# Substitutions in a minibinder against the eukaryotic translation initiation factor 3 110 kDa subunit

The target is a Vibrio protein annotated as eukaryotic translation initiation factor 3 110 kDa subunit, and the sequence may represent one domain of it.

Target sequence: MARARLISDEEVLSAISKLRDSETTISESNLLKEIGKGSPYTIKKIIKDLLETERLKFSDYEKLGKTIKILNREYFESHKYQIQAKIEEEVYADAQSAAHSRIREEVQNEFEQREKTIRSEYESKLESMQKDNQIRDLEKDLAFANEKVALLKEIIQSTRT

Starting binder sequence: SDDDDEDEEEERAAIQWLRRSLRKARRLIKKGPPKDPKAAKRQHQRIAIIIATGLDTALDVIDSKSVSPKTKRIALRIFIKLADAYFELQKR

Backbone model:
């Protein structure tokens, strides 16, 4: 389970010290740049652990201090509904797009099946017409042969007598 | 792709982390402050840290371009509950 953590506690503490020495703002973005690996979520988890164990103070991590100061009832109520409305618009748009794509695919499949059916019907009709032509030609040949036989029979009868 | 799979794993981990943080904060608030003033101050600070990091993480999830809207909805729900917990903590 404890696969090697990509980032150690000491790497984060070292990065914080380097950013402080260079007078660079201490933030997850700048920490990520300094460490060169990991994710903002992993860095936040480590920072939380460091704060909880008092290895890091709030004064050492400016962003979290600002987050706490923003919290009041009036700010929360104003921003909560704005954020919720934006997320629900995104969910609705995703659902609409997926439905439109599904409908488009179903219509395309129906057209393809109908085209195949129509093509098959015309191909069968053409085959039947070709066979009918062959039968018609053979009937003509047979009629011509029968005329020949009848003529020969007449010739034979007229020479006997 | 490989990048999309890793992003989904981190999304899921972030939500699970947020849920655990909310439960921990609520549990500590429900217990009430210990009688020792120094211990009460430490508990207050611990709860505030849990909530602050949770709120910040939830906002990062909500603002992310790579996170699904359904995951953002979960993060918003946790954000609201963490904020309510913070206001409850302030009543102490």
């Amino acid at each position: 389970m404890a696969r090697a953590r990509l980032i150690s506690d000491e790497e984060v503490l070292s990065a914080i010290s380097k950013l402080r020495d260079s007078e660079t703002t201490i933030s997850e973005s700048n920490l990520l740049k300094e460490i060169g690996k990991g994710s903002p979520y992993t860095i936040k988890k480590i920072i939380k652990d460091l704060l909880e164990t008092e290895r890091l103070k709030f004064s050492d991590y400016e962003k979290l201090g600002k987050t706490i100061k923003i919290l009041n009832r009036e700010y929360f109520e104003s921003h909560k509904y704005q954020i919720q409305a934006k997320i629900e618009e995104e969910v609705y748009a995703d659902a609409q797009s997926a439905a439109h794509s599904r409908i488009r695919e179903e219509v395309q499949n129906e057209f393809e099946q109908r085209e195949k059916t129509i093509r098959s019907e015309y191909e069968s009709k053409l085959e039947s017409m070709q066979k009918d032509n062959q039968i018609r030609d053979l009937e003509k040949d047979l009629a011509f042969a029968n005329e020949k036989v009848a003529l020969l029979k007449e010739i034979i009868q007229s020479t006997r007598t | 792709s490989d990048d999309d799979d890793e992003d989904e794993e981190e999304e899921r981990a972030a939500i699970q982390w947020l849920r655990r943080s909310l439960r921990k904060a609520r549990r500590l608030i429900k217990k009430g402050p210990p009688k020792d003033p120094k211990a009460a101050k430490r508990q207050h600070q611990r709860i505030a840290i849990i909530i602050a990091t949770g709120l910040d993480t939830a906002l990062d999830v909500i603002d992310s371009k790579s996170v699904s809207p359904k995951t953002k909805r979960i993060a918003l729900r946790i954000f609201i509950k963490l904020a309510d917990a913070y206001f409850e903590l302030q009543k102490r």

The site is mostly helical. Target Y41 and the basic K44, K45 and K48 form one stretch, followed by a largely nonpolar region around F58, L64, I68 and L71, and then by F76, I83, I87 and the acidic E90. The 92-residue binder, which initially has no reliable placement on the target, serves as the first lead. All structures and changes in binding described here are computational predictions, not measurements.

## K24Q, A48T and S64H

These substitutions fall in binder helix 1, helix 2 and a loop, respectively; the original residues have no assignable contacts. The mutant's predicted affinity is higher than that of the starting design, and it becomes the current lead. Q24 hydrogen-bonds to target K48 and T48 rests against target F58, while H64 finds no lasting partner. Their contributions cannot be separated.

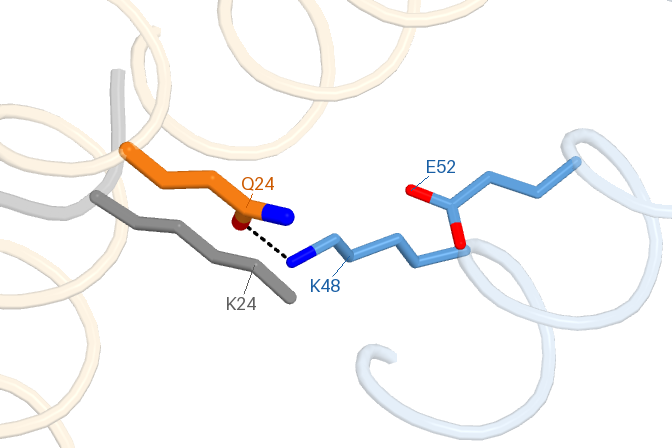
Binder K24Q near target K48 and E52, with the old side chain gray, the new one orange and target residues blue. Throughout, dashed lines are the polar contacts of just the one model drawn; the text goes by what most predictions agree on, which may be fewer bonds.

## D56E

In helix 2, binder D56 forms salt bridges with target K44 and K63, hydrogen-bonds to T67 and touches L64, close to the like-charged E28. Modelled binding shows a loss relative to the current lead. The mutant cannot be placed reliably. Since glutamate keeps the charge, its extra methylene probably spoils the geometry of this polar network.

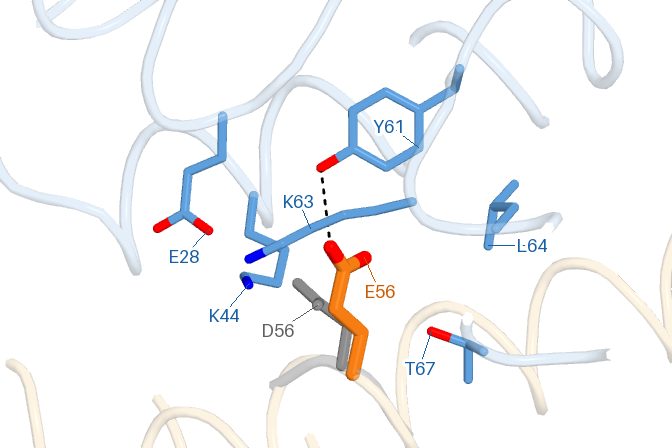
D56E amid target E28, K44, K63, L64 and T67.

## F79Y

Binder F79, in helix 3, lies against target F76. Adding a hydroxyl is predicted to enhance affinity, and the substitution is kept. Y79 meets the same target ring, so the contacts do not explain the gain.

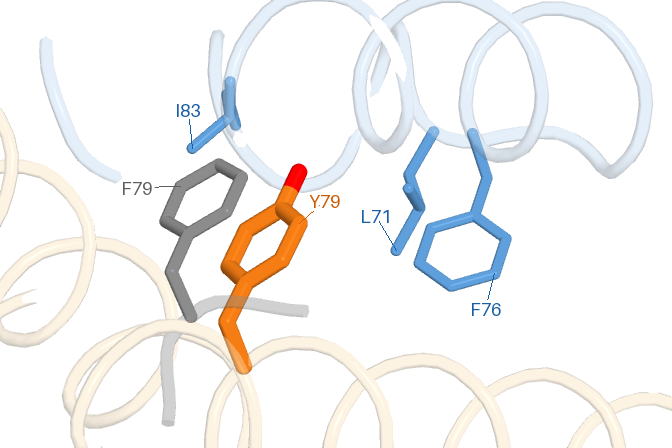
F79Y beside target L71, F76 and I83.

## E8A and L55V

Binder E8, in helix 1, has no persistent partner, and L55, in helix 2, only grazes target T67, I68 and L71. The pair makes for a far better predicted binder and is carried forward. A8 remains uninvolved, but V55 settles against target T67 and L71. Binder D56 gains hydrogen bonds to target K44 and T67, and binder Y79 reaches target I83. The shorter valine may let helix 2 seat more closely, although this mutant does not isolate it.

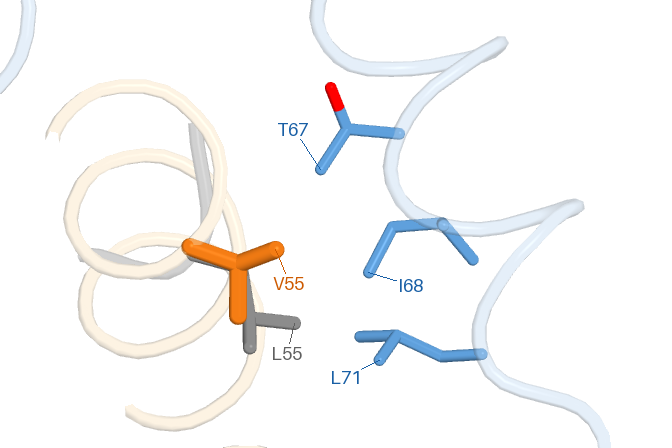
L55V facing target T67, I68 and L71.

## K72L

Binder K72, in helix 3, lies along target I87 and forms a salt bridge with E90. With leucine here, binding is expected to fall sharply, and the lead is unchanged. L72 scarcely reaches target E90, and distant contacts lapse, including binder L59 with target H79. Lysine probably suits this spot because it combines a nonpolar stem with a charged tip.

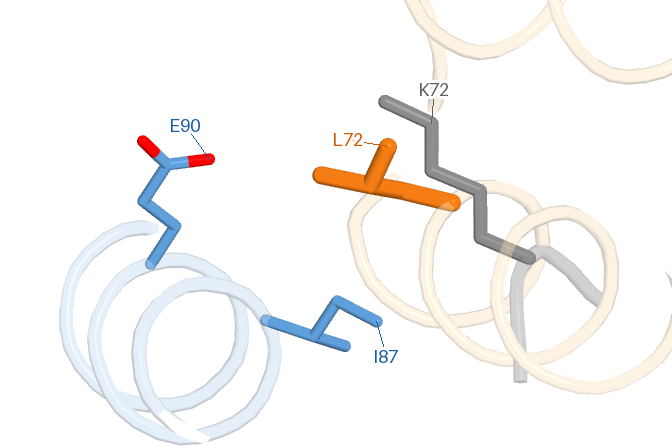
K72L beside target I87 and E90.

## A14L, R42N, D56I and F87A

Binder A14, in helix 1, touches target Y41; R42, in helix 2, brushes target E54; and D56 holds its polar network. Binder F87, in helix 3, nestles among target L71, N72, R73 and F76. The predicted effect on affinity is detrimental, and the mutant is set aside. L14 and N42 keep similar contacts. I56 touches target K63 and T67 without polar bonds, and A87 only skims target R73. Either loss could contribute.

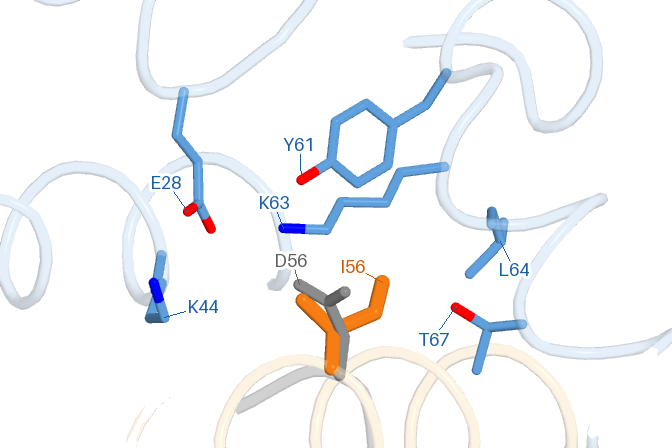
D56I amid target E28, K44, K63, L64 and T67.

## A52L, V55I and Y79F

In helix 2, binder A52 meets target F58 and I68, and V55 meets target T67 and L71. Binder Y79 touches target F76 and I83 and, in this lead, hydrogen-bonds to H79. The mutant's computed affinity is far lower than the lead's. L52 and I55 keep their partners, while F79 adds target I70 but loses the hydrogen bond. Neighbouring helix 2 contacts also disappear, so crowding, the missing hydroxyl or both may be responsible.

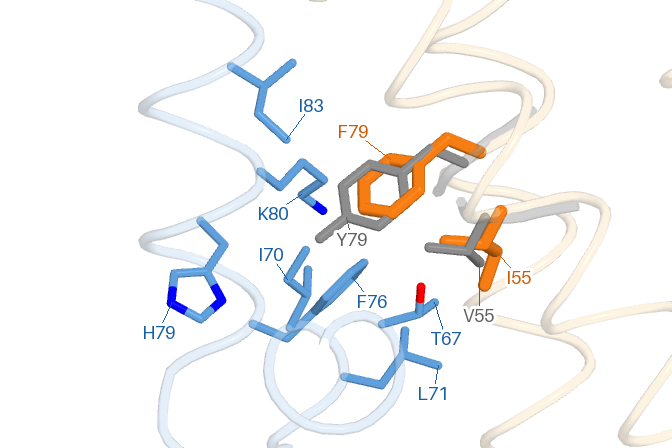
Y79F and V55I with target T67, I70, L71, F76, H79 and I83.

## A14G, L59R and Y79A

Binder A14 touches target Y41, L59 in helix 2 leans on target H79, and Y79 engages target F76, H79 and I83. The result for predicted binding is a large loss against the current lead. G14 loses its contact, R59 merely brushes target T67 and I70, and A79 hardly reaches target F76. Thinner packing across all three helices is a likely cause.

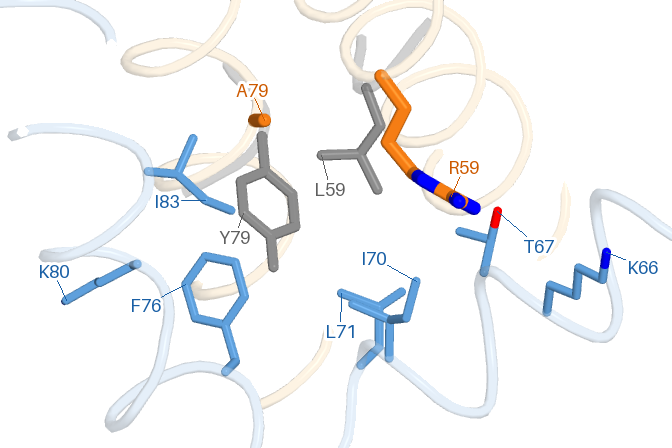
Y79A and L59R near target T67, I70, F76 and I83.

## D56E and I80L

Binder D56 bridges target K44 and K63, while I80, in helix 3, rests on target F76 and K80. The combination is predicted to reduce affinity greatly and is dropped. L80 keeps the same partners. E56 retains the salt bridge to target K63 but loses that to K44 and the hydrogen bond to T67. As with D56E alone, the longer acid appears to fit poorly, though I80L may add to the cost.

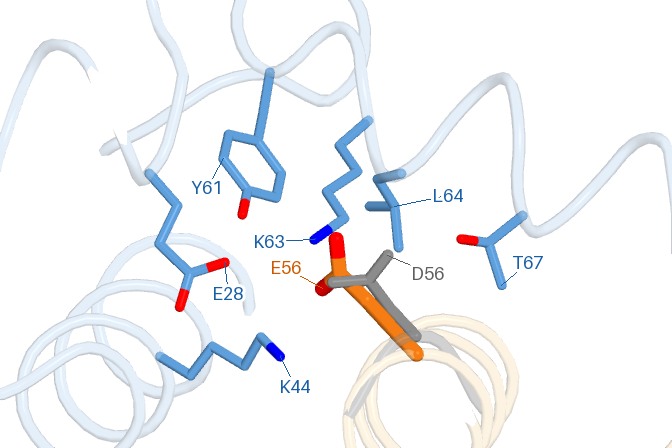
D56E with target E28, K44, K63, L64 and T67.

## F87N

The ring of binder F87 contacts target L71, N72, R73 and F76. Asparagine makes for a far worse predicted binder, so phenylalanine stays. N87 holds no stable contact, and binder D56 loses its hydrogen bond to target T67. A small amide probably cannot replace the ring's broad packing surface.

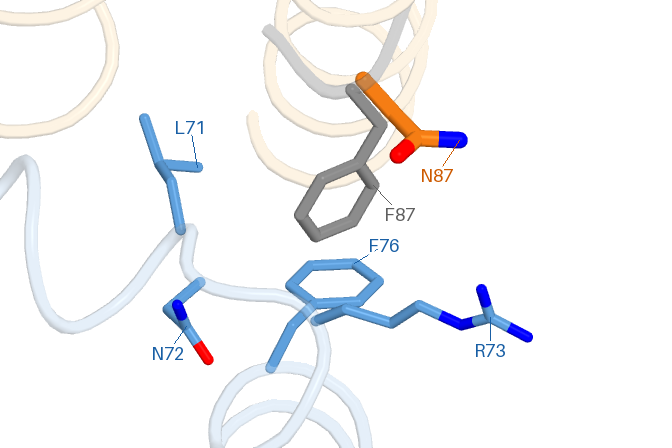
F87N beside target L71, N72, R73 and F76.

## A14L and L76G

Binder A14 touches target Y41, and L76, in helix 3, lies across target I83, Q84 and I87. Binding is expected to stay about level, and the current lead is retained. L14 still meets target Y41, whereas G76 only grazes target I87. Position 76 may be tolerant, or L14 and new contacts, such as binder I80 with target Q84, may offset the loss.

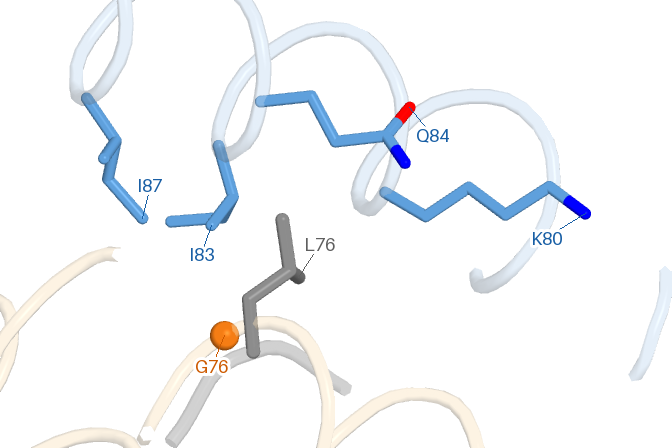
L76G opposite target K80, I83, Q84 and I87.

## W17M, D60F, K72I and Y86L

Binder W17, in helix 1, covers target Y41, K45 and K48, and D60, in helix 2, pairs with target K44 and K63. In helix 3, binder K72 pairs with target E90, and Y86 touches target I68 and L71. The computed effect on affinity is strongly detrimental, and none is kept. The binder shifts on the target. M17 loses target Y41, F60 trades its salt bridges for packing on target P40, Y41 and K44, I72 disengages, and L86 keeps its partners. Lost charge pairing plausibly contributes, as with K72L.

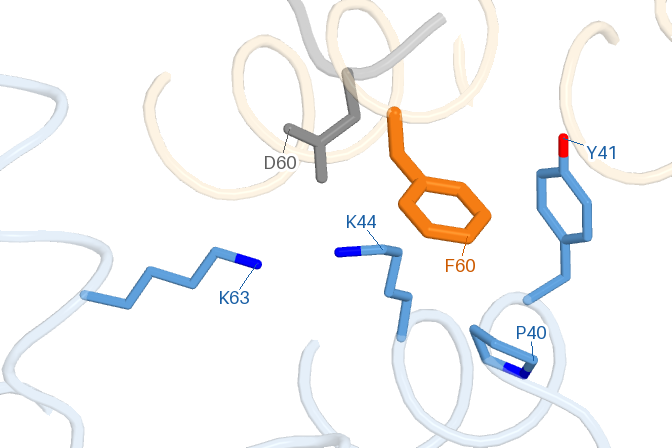
D60F near target P40, Y41, K44 and K63.

## A14G and F87H

Binder A14 rests on target Y41, and F87 on target L71, N72, R73 and F76. This mutant's modelled affinity is lower than the current lead's. G14 barely reaches target Y41. H87 keeps target R73 and F76 and hydrogen-bonds to the backbone of target L71. That bond seemingly fails to repay the reduced packing at one or both positions.

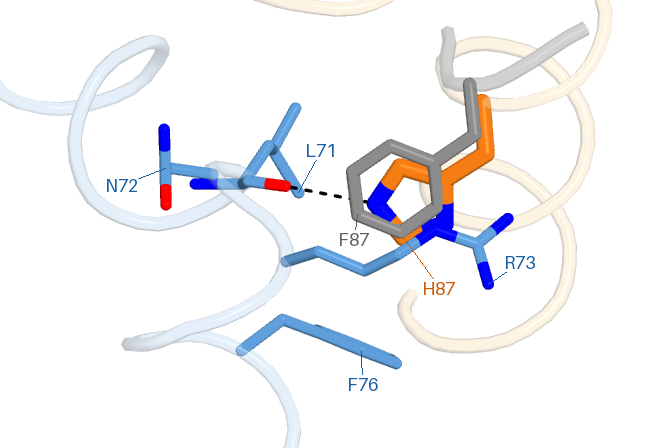
F87H with target L71, N72, R73 and F76.

## T48V

Binder T48, in helix 2, sits against target I68. Predicted binding shows approximate parity with the lead, which keeps threonine. The similarly shaped V48 makes the same contact, suggesting that the hydroxyl matters little.

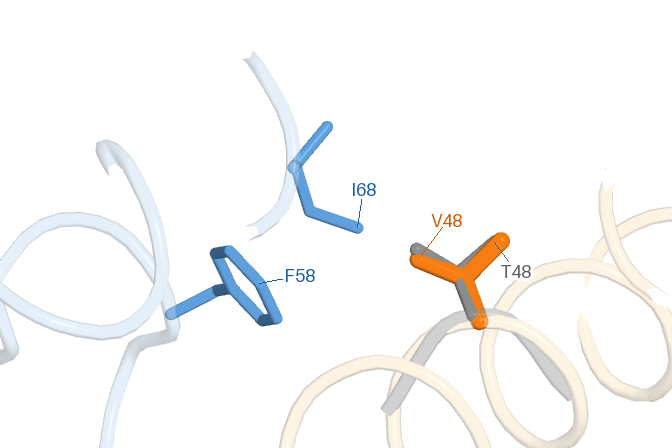
T48V beside target F58 and I68.

## A14L, W17F, I50T and K81Q

Binder A14 touches target Y41, W17 spans target Y41, K45 and K48, and I50, in helix 2, meets target K48. Binder K81, in helix 3, has no regular partner. Together the substitutions are predicted to enhance affinity, giving a new lead. L14 and F17 each add target K44, T50 keeps target K48, and Q81 stays free. Binder E10 gains contact with target P40 and a hydrogen bond to the Y41 backbone, although binder D56 loses its backbone hydrogen bond to target K44. Helix 1 may fit better, but no single substitution can be credited.

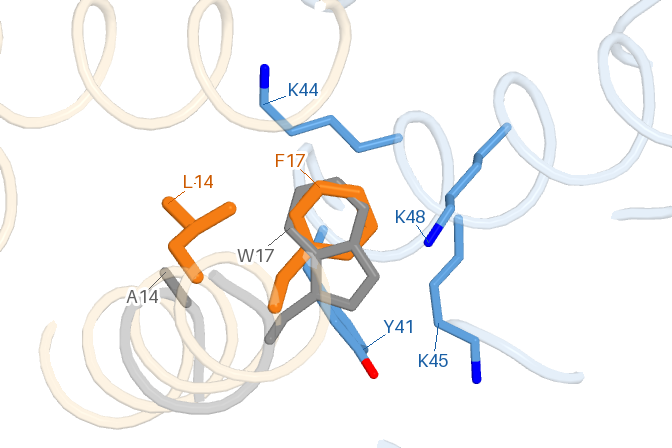
W17F and A14L against target Y41, K44, K45 and K48.

## E6R, A13G and L59V

In helix 1, binder E6 makes no lasting contact and A13 touches target Y41; binder L59 meets target H79. Binding is expected to decrease relative to the current lead. R6 stays free, G13 only skims target Y41, and V59 loses contact. Binder E10 also loses its hydrogen bonds to target S39 and Y41. The smaller residues probably give up useful packing, and glycine may loosen the helix.

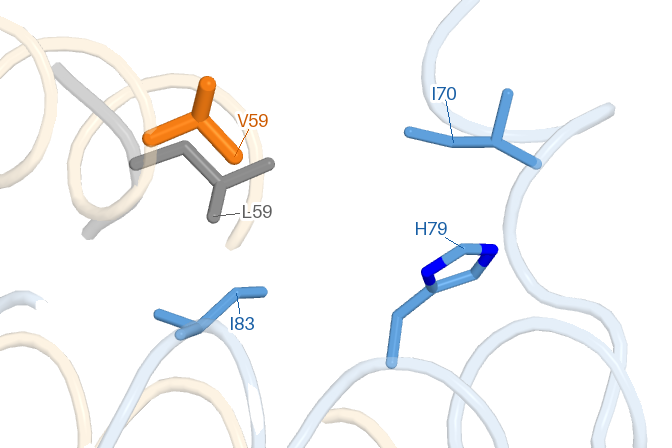
L59V near target I70, H79 and I83.

## A13L, A52I and V55L

Binder A13 meets target Y41, A52 meets target F58 and I68, and V55 meets target T67 and L71. Enlarging all three makes for an essentially unchanged predicted binder, and the lead stands. L13 keeps its partner, I52 adds target L64 and L71, and L55 loses target T67. Gains and losses may cancel.

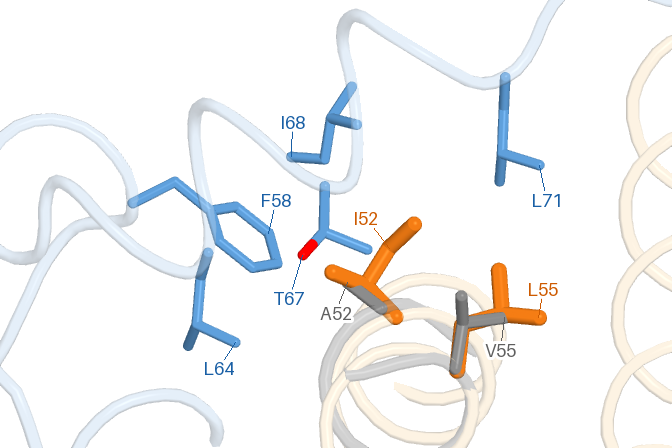
A52I and V55L facing target F58, L64, T67, I68 and L71.

## V55L

Here binder V55, seated on target T67 and L71, is replaced alone. The expected effect on affinity is detrimental, so valine stays. L55 keeps only target T67, and binder L59 parts from target H79. Compact valine appears to fit better, which suggests that the accompanying substitutions compensate for leucine in the preceding mutant.

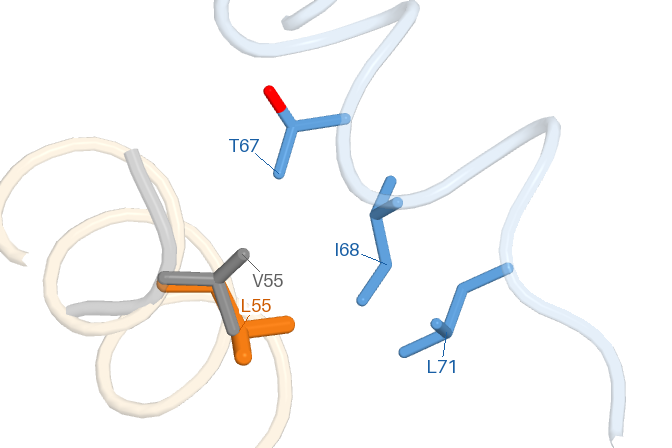
V55L beside target T67, I68 and L71.

## The final design

The best design carries E8A, A14L, W17F, K24Q, A48T, I50T, L55V, S64H, F79Y and K81Q. Its predicted binding is far better than the starting design's, and its interface is modelled with confidence.

Final binder sequence: SDDDDEDAEEERALIQFLRRSLRQARRLIKKGPPKDPKAAKRQHQRITITIATGVDTALDVIDHKSVSPKTKRIALRIYIQLADAYFELQKR

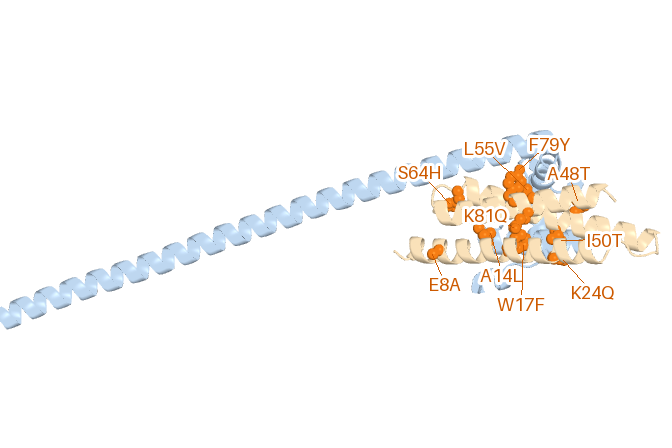
The final complex, with the target pale blue, the binder pale orange and side chains that differ from the start as orange spheres.

## What the target wants from a binder

The predictions favor well-placed charges beside closely fitted nonpolar packing. On binder helix 2, they favor aspartate at 56, and probably at 60, facing target K44 and K63, with valine at 55 against target T67 and L71. On helix 3, they favor lysine at 72 for target E90, tyrosine at 79 for target F76, H79 and I83, and phenylalanine at 87 for the patch around target R73. Evidence from combined substitutions also supports leucine at binder 59 and nonpolar side chains at binder 13, 14 and 17 around target Y41.

The changes to avoid, by the same predictions, are lengthening the acid at binder 56, exchanging salt bridges for hydrophobic side chains, placing leucine at 55 without other changes, and giving position 87 a smaller or more polar residue.